An antibody Fv modelled against a DUF982 protein

The surface covered by this antibody Fv consisted of two helical stretches and neighbouring loops of a DUF982 domain-containing protein from Mesorhizobium waimense. It mixed exposed hydrophobic side chains with charged and polar ones. All structures and binding effects described here were computed, and none was measured.

Target sequence: MPKSIYDRGLLKPPDIARLQRVFDEACQRREAHPESAEAREIALTLLALHNAGMVEEDMLMEAVGFRRLDSKSA

Starting heavy-chain and light-chain variable domains: VH: QVQLQQPGAELVKPGASVKMSCKASGYTITKYVMTWVKQRPGQGLEWIGDILPLFPYINYNEKFKSKATLTVDTSSSTAYMQLRSLTSEDSAVYYCARVRTGDSSSEDDRDYWGQGTSVTVSS VL: DIVLTQSPVSLAVSLGQRATISCRASESVIDEDEDLMYWYQQKPGQAPKLLIYRASNLESGIPARFSGSGSRTDFTLTIHPVEADDVATYYCQQRLSPPLTFGGGTKLEIK

This is the structural model for those sequences.
Amino acid sequence: MPKSIYDRGLLKPPDIARLQRVFDEACQRREAHPESAEAREIALTLLALHNAGMVEEDMLMEAVGFRRLDSKSA
Amino acid sequence: QVQLQQPGAELVKPGASVKMSCKASGYTITKYVMTWVKQRPGQGLEWIGDILPLFPYINYNEKFKSKATLTVDTSSSTAYMQLRSLTSEDSAVYYCARVRTGDSSSEDDRDYWGQGTSVTVSS
Amino acid sequence: DIVLTQSPVSLAVSLGQRATISCRASESVIDEDEDLMYWYQQKPGQAPKLLIYRASNLESGIPARFSGSGSRTDFTLTIHPVEADDVATYYCQQRLSPPLTFGGGTKLEIK
């Protein structure tokens, strides 16, 4: 079942820092401007994964860090 | 250079509302936590809430949920706090701050504070 | 709510000596081996300034004479040697659990 992105109550400082690091690196690898639609999708995905209990940085990065092989960069 | 600019003073009447600004420059406002803190004259610090537009994420002190509303206008790089139904207990200095969340020496992992807005609720 | 009790409420310390400020939390503030405890300095008419993050880490630009120690519920800010510029009020803050409470503050004066 999908969770509302507003249901998660607390992001502690280490949680925020982790999500920020993955966001920045994913945007860099995918050449997505931080204010782009693609960056917005990365951010929403990271929050959803965190809310689902994924807290490992390398797993978060694996989930959002690159586009599919058959996709072109925008 | 990161800066947070707040108006110095607000004089308001009991029962009214005030919306104060925190203008950010030198960084991308959407990516960082903005915290709001209250300090009554001669008193300690009290956390009001945090806002991070990226997700979005907002977390209020339950004590302030009916008093304060936190927003960010990303197009103007400005955070806002609105206080409603003002009483003399709301007379205080209100700070905004971009707070450190990480553990590095990066400028992205530093605290930056506004100079505070002094709100005086007239009797 | 996690209550932070600071002691002493005020202290006077001679220049060059050691100041020790305590912060006791009503509940442990540790998260995955990191204590989410923060120390701030505030001078009259100024915004708070972060000194120590996550209990023991010195913030960028803060002199090494400031140090933090402790874990779980008992935390200490140490200033050694005390200088005239250190006259201020010091606050601890926990960021583990909302509300993200501050301690009541400790005033440091030079005697």

Residues are numbered sequentially along each chain, not by an antibody convention. In the starting model, CDR-H2 reached target Leu11, Leu19, Phe23, Arg40, Ala43 and Leu47. CDR-H1 and CDR-H3 lay along the helix bearing Ile16 and Gln20, while the light chain covered Leu10 and Lys12 to Pro14. Each mutant was made from, and compared with, the best design so far, called the template.

The first mutant changed heavy-chain Pro53 to Glu and Pro56 to Tyr, and was predicted to be a better binder. Both CDR-H2 prolines had only grazed target Arg40. Glu53 formed a salt bridge and a backbone hydrogen bond with that arginine, while Tyr56 rested against it and target Leu44. Arginine suits such a pairing, since it offers both a positive tip and a flat surface for a ring. Heavy-chain Phe55 lost contact with target Leu11, evidently a tolerable cost. Neither change could be credited alone, and both entered the template.

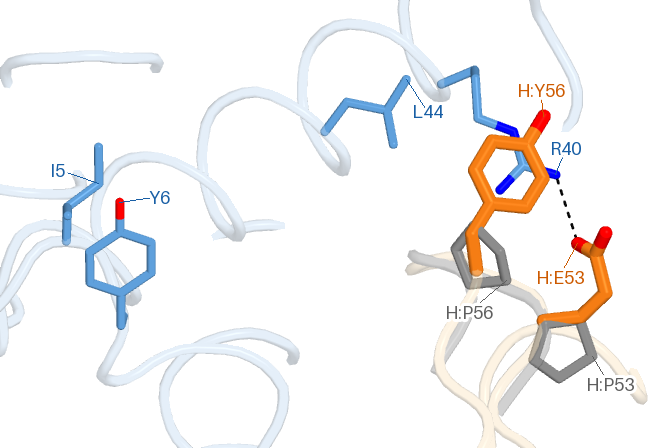
Heavy-chain Pro53 to Glu and Pro56 to Tyr near target Arg40 and Leu44, with old side chains gray, new ones orange and target residues blue. Throughout, dashed lines are the polar contacts of just the one model drawn; the text counts only contacts that most of the models share.

With heavy-chain Glu53 changed to Trp and Tyr57 to Leu, the Fv was expected to bind less well. Trp53 kept the backbone hydrogen bond to target Arg40 but had no charge for a salt bridge. Tyr57, also in CDR-H2, had lain along the target loop from Gly9 to Leu11, hydrogen bonding to the backbone at both ends, whereas leucine touched only Leu11. Either loss could have mattered, and the template was kept.

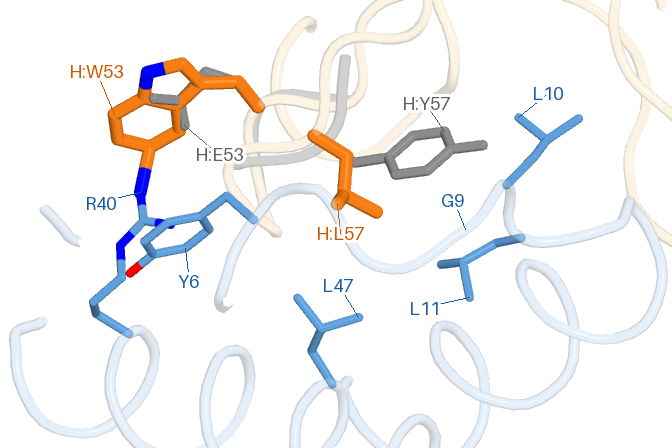
Heavy-chain Glu53 to Trp and Tyr57 to Leu, with target Gly9, Leu10, Leu11 and Arg40.

In the mutant changing heavy-chain Leu52 to Asn and Glu53 to Ile, predicted recognition was poorer than in the template. Leu52 had made a hydrophobic contact with target Ile16, which the polar asparagine hardly reached, and Ile53 found no lasting partner. The effects spread through CDR-H2: Leu54 and Tyr57 lost hydrogen bonds to target Arg40 and Leu11, and Phe55 exchanged target Leu47 for Gln20. The pair appeared to unsettle the loop and was dropped.

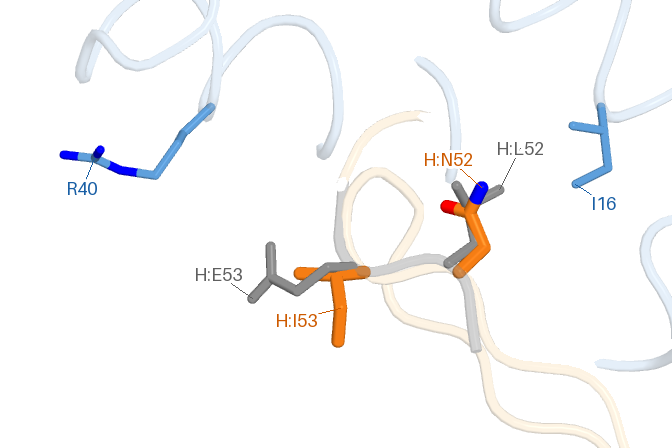
Heavy-chain Leu52 to Asn and Glu53 to Ile, with target Ile16 and Arg40.

Changing heavy-chain Leu52 to Phe and Tyr57 to Arg gave a weaker predicted binder than the template. The larger Phe52 reached target Leu11 as well as Ile16. Arg57 hydrogen bonded to the backbone of target Arg8 and Gly9 and still touched Leu11, but gave up the tyrosine's broader coverage of that loop. Heavy-chain Glu53 also lost both its bonds to Arg40. The new contacts apparently did not repay these losses, and neither change was retained.

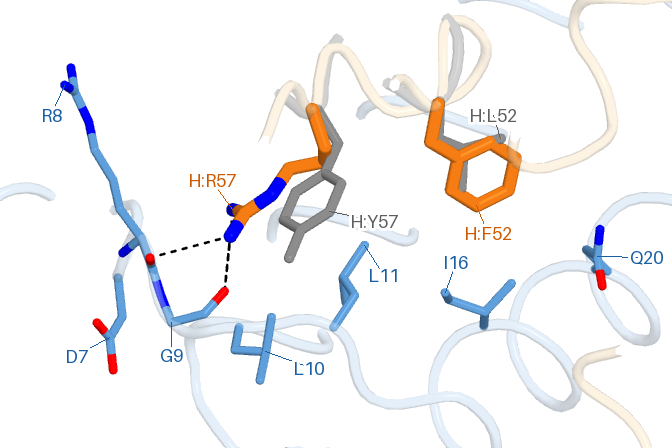
Heavy-chain Leu52 to Phe and Tyr57 to Arg, with target Arg8, Gly9, Leu11 and Ile16.

When heavy-chain Tyr57 to Arg was combined with Gly102 to Arg, the computed result was a large loss of binding. Gly102, in CDR-H3, had only brushed target Ala17. The mutant could not be placed reliably on the target, so no new contacts could be read. Arg57 had been compatible with a defined complex in the preceding mutant, which cast suspicion on position 102 without proving it responsible. The template stayed as it was.

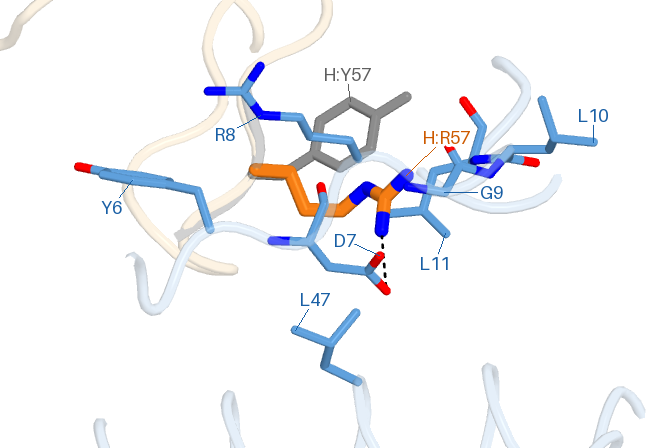
Heavy-chain Tyr57 to Arg beside the target loop from Tyr6 to Leu11.

Changing heavy-chain Thr101 to Ser left predicted binding about the same. This CDR-H3 threonine had touched target Pro13 and Ile16 and hydrogen bonded to Gln20. Serine kept the first two contacts and added Ala17, but lost the hydrogen bond. The salt bridge from heavy-chain Glu53 to target Arg40 also disappeared, suggesting that neither polar link was indispensable. Thr101 was kept.

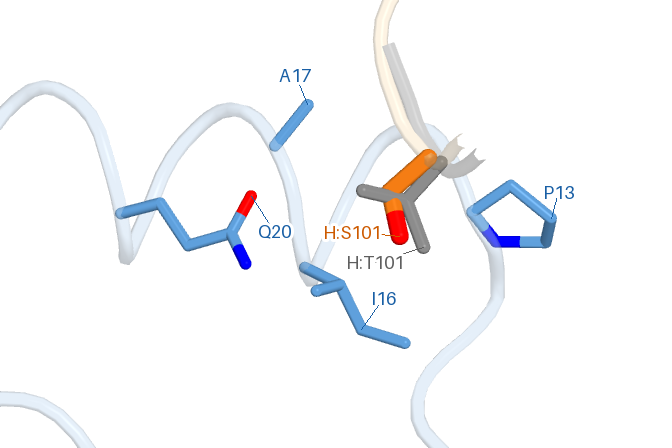
Heavy-chain Thr101 to Ser, with target Pro13, Ile16, Ala17 and Gln20.

With heavy-chain Tyr57 changed to Phe and light-chain Arg95 to Thr, the Fv was modelled as binding more weakly. Phe57, a tyrosine without its hydroxyl, kept contact with target Leu11 but lost Gly9, Leu10 and the hydrogen bonds to the loop. Thr95, in CDR-L3, touched target Pro13 as the arginine had, and the heavy-chain Glu53 salt bridge was again absent. The visible damage centred on position 57, although a light-chain contribution could not be excluded. Both changes were set aside.

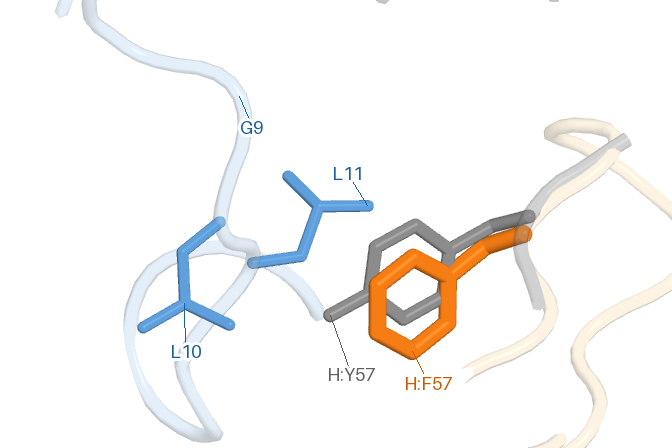
Heavy-chain Tyr57 to Phe, with target Gly9, Leu10 and Leu11.

In the heavy-chain Gly102 to Ile mutant, predicted recognition was far poorer than in the template. Where glycine had skimmed target Ala17, isoleucine met Pro13, and the Fv shifted on the target. Heavy-chain Thr28 gained contact with target Glu35, and Asp103 formed a salt bridge with target Arg21. In CDR-H2, however, Glu53 lost Arg40 and Phe55 lost Leu47. A branched side chain seemed not to fit without displacing the binder, and glycine remained.

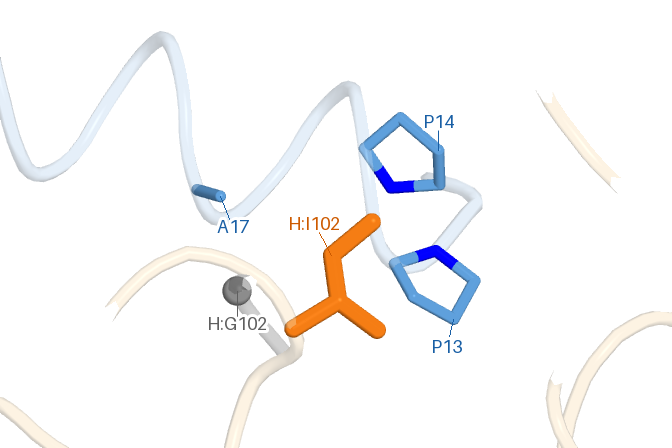
Heavy-chain Gly102 to Ile, with target Pro13, Pro14 and Ala17.

Changing heavy-chain Gly102 to Pro gave a much weaker predicted binder. Proline pressed against target Pro13 and Ala17, and the Fv again moved. Contacts appeared with target Pro14, Gln20 and Arg21, but heavy-chain Leu52 left Ile16 and Glu53 left Arg40. Glycine's slight contact had therefore been a poor guide to its importance: its small size or backbone freedom probably allowed CDR-H3 to sit close to the helix. It stayed in the template.

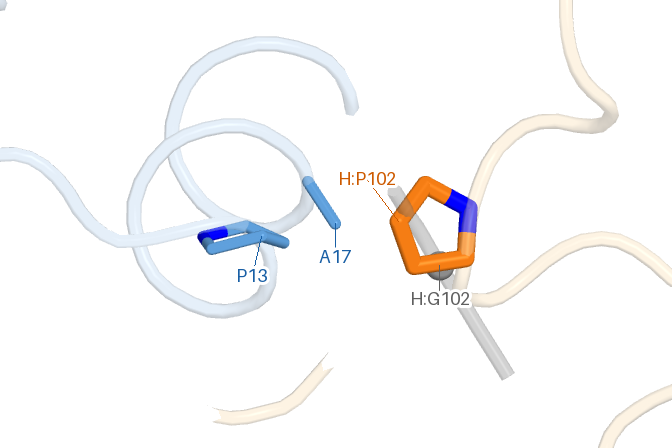
Heavy-chain Gly102 to Pro, with target Pro13 and Ala17.

When heavy-chain Tyr56 and Tyr57 were both changed to Asp, the computed result was near parity with the template. Asp56 gave up the ring's contacts with target Arg40 and Leu44 but formed a salt bridge to Arg40, while Glu53 lost its own. Asp57 touched only target Leu11. The contacts did not fully explain why losing both rings cost so little, though the new charge pair may have compensated. Tyr57 was thus not strictly required, but both tyrosines were kept.

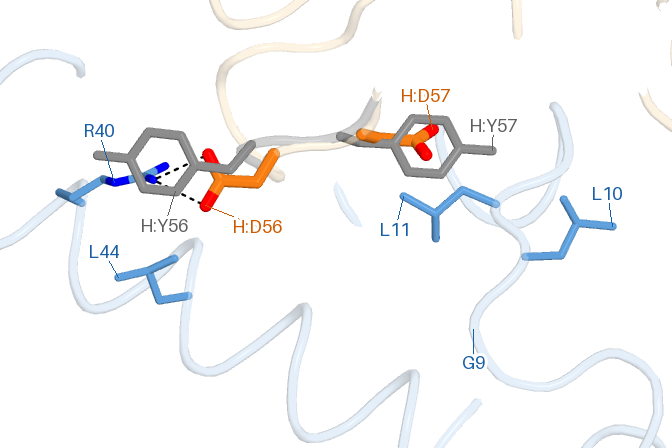
Heavy-chain Tyr56 to Asp and Tyr57 to Asp, with target Gly9, Leu10, Leu11, Arg40 and Leu44.

Changing light-chain Tyr38 to Trp made for essentially unchanged predicted binding. The CDR-L1 tyrosine had scarcely reached target Pro13, and the larger indole settled against it. That proline was already contacted by heavy-chain Thr101 and light-chain Arg95, so further coverage may have had little to offer. The change was not adopted.

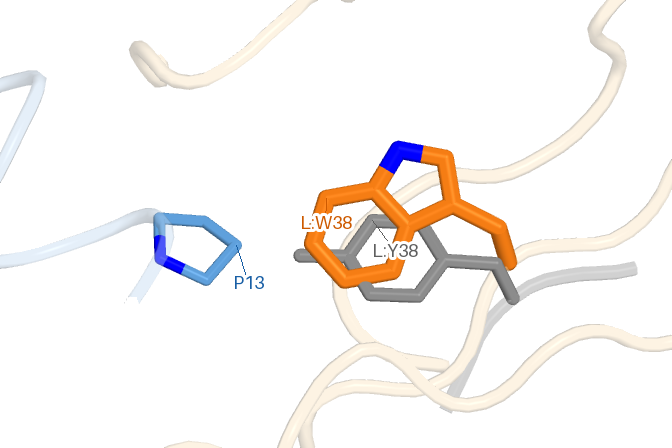
Light-chain Tyr38 to Trp, with target Pro13.

With heavy-chain Thr101 changed to Val, the Fv was expected to bind about as well as before. Valine resembles threonine in shape but has no hydroxyl. It touched target Pro13, Ile16 and Ala17 without a hydrogen bond to Gln20. Together with the serine mutant, this suggested that a small side chain sufficed here, whether polar or not. The template was unchanged.

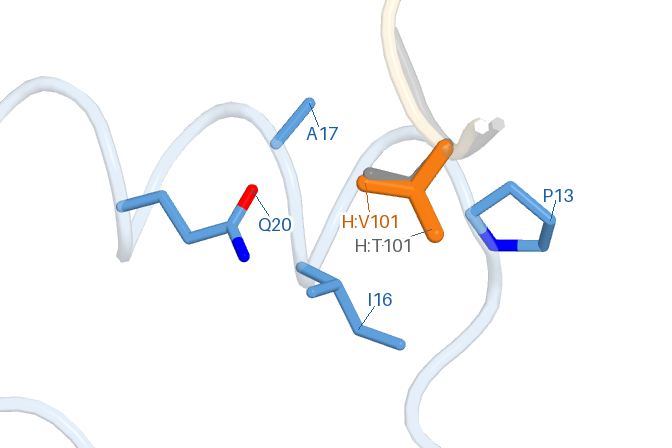
Heavy-chain Thr101 to Val, with target Pro13, Ile16, Ala17 and Gln20.

In the light-chain Asp31 to Tyr mutant, predicted recognition improved over the template. The CDR-L1 aspartate had contacted only target Lys12, forming a salt bridge. Tyrosine spread across Lys12, Pro14 and Asp15 and hydrogen bonded to Asp15. Neighbouring light-chain Glu32 gained a salt bridge to target Arg18, though it also approached the like-charged Asp15, and heavy-chain Thr28 reached target Glu35. A broad ring with a polar tip apparently suited the start of this helix better than a lone charge. Tyr31 joined the template.

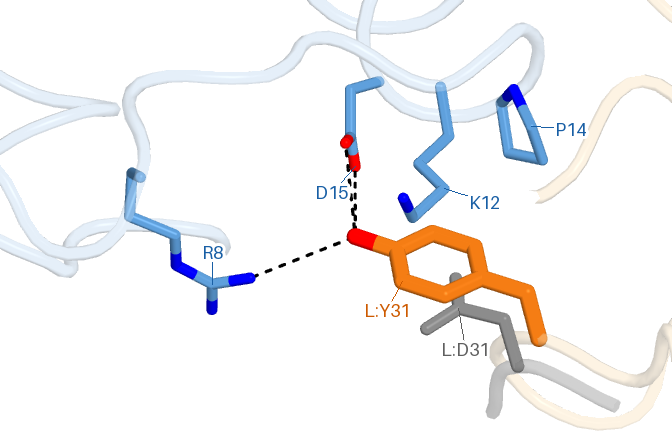
Light-chain Asp31 to Tyr, with target Lys12, Pro14 and Asp15.

Changing heavy-chain Phe55 to Tyr gave a stronger predicted binder than the template. The ring kept its place between the helices, against target Leu19, Ala43 and Leu47, and the residue now also touched and hydrogen bonded to Gln20. Heavy-chain Thr101 lost its own bond to that glutamine, which earlier mutants had suggested was dispensable. The added hydroxyl probably supplied a better partner for Gln20 without sacrificing hydrophobic contact. Tyr55 was carried forward.

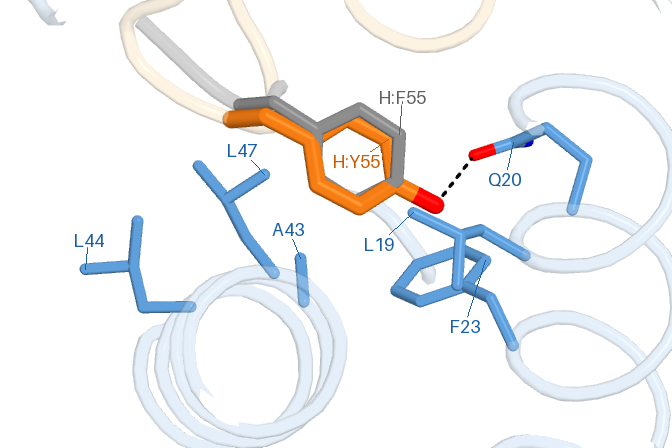
Heavy-chain Phe55 to Tyr, with target Leu19, Gln20, Ala43 and Leu47.

When heavy-chain Leu54 was changed to Ile, computed binding roughly matched that of the template. Isoleucine preserved the contacts with target Phe23 and Ala43 and the backbone hydrogen bond to Arg40, and fitted more closely against that arginine. The site seemed to accept either hydrophobic isomer, and leucine was retained.

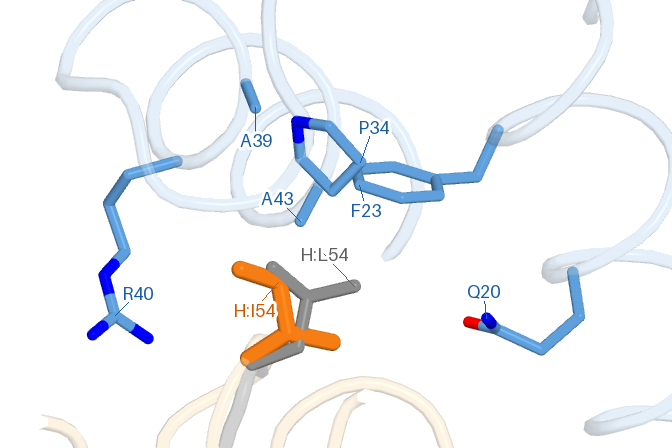
Heavy-chain Leu54 to Ile, with target Phe23, Arg40 and Ala43.

The best design overall carried heavy-chain Pro53 to Glu, Phe55 to Tyr and Pro56 to Tyr, together with light-chain Asp31 to Tyr. It was predicted to bind far better than the starting Fv, through a confidently modelled interface.

Final sequences: VH: QVQLQQPGAELVKPGASVKMSCKASGYTITKYVMTWVKQRPGQGLEWIGDILELYYYINYNEKFKSKATLTVDTSSSTAYMQLRSLTSEDSAVYYCARVRTGDSSSEDDRDYWGQGTSVTVSS VL: DIVLTQSPVSLAVSLGQRATISCRASESVIYEDEDLMYWYQQKPGQAPKLLIYRASNLESGIPARFSGSGSRTDFTLTIHPVEADDVATYYCQQRLSPPLTFGGGTKLEIK

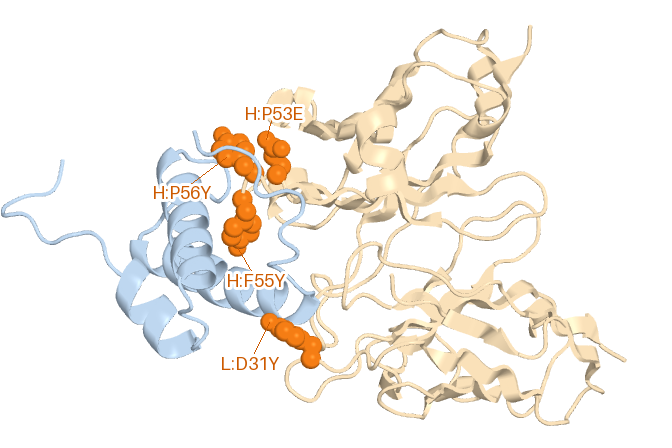
The whole final complex, with the target pale blue, the binder pale orange and side chains that differ from the start as orange spheres.

For this target, the predictions favored an interface centred on CDR-H2. Heavy-chain positions 52 and 54 supplied hydrophobic side chains for target Ile16 and Phe23, and tyrosine at 55 covered Leu19, Ala43 and Leu47 while bonding to Gln20. Target Arg40 was well served by Glu53 with Tyr56, although an acid at 56 could substitute in one double mutant. On the light chain, tyrosine at 31 was preferred over target Lys12, Pro14 and Asp15, while heavy-chain position 101 accepted any of the small residues tried. The models argued most strongly against replacing heavy-chain Gly102. They also advised caution at heavy-chain Leu52 and Tyr57, where most replacements accompanied weaker predicted binding, though always alongside another change.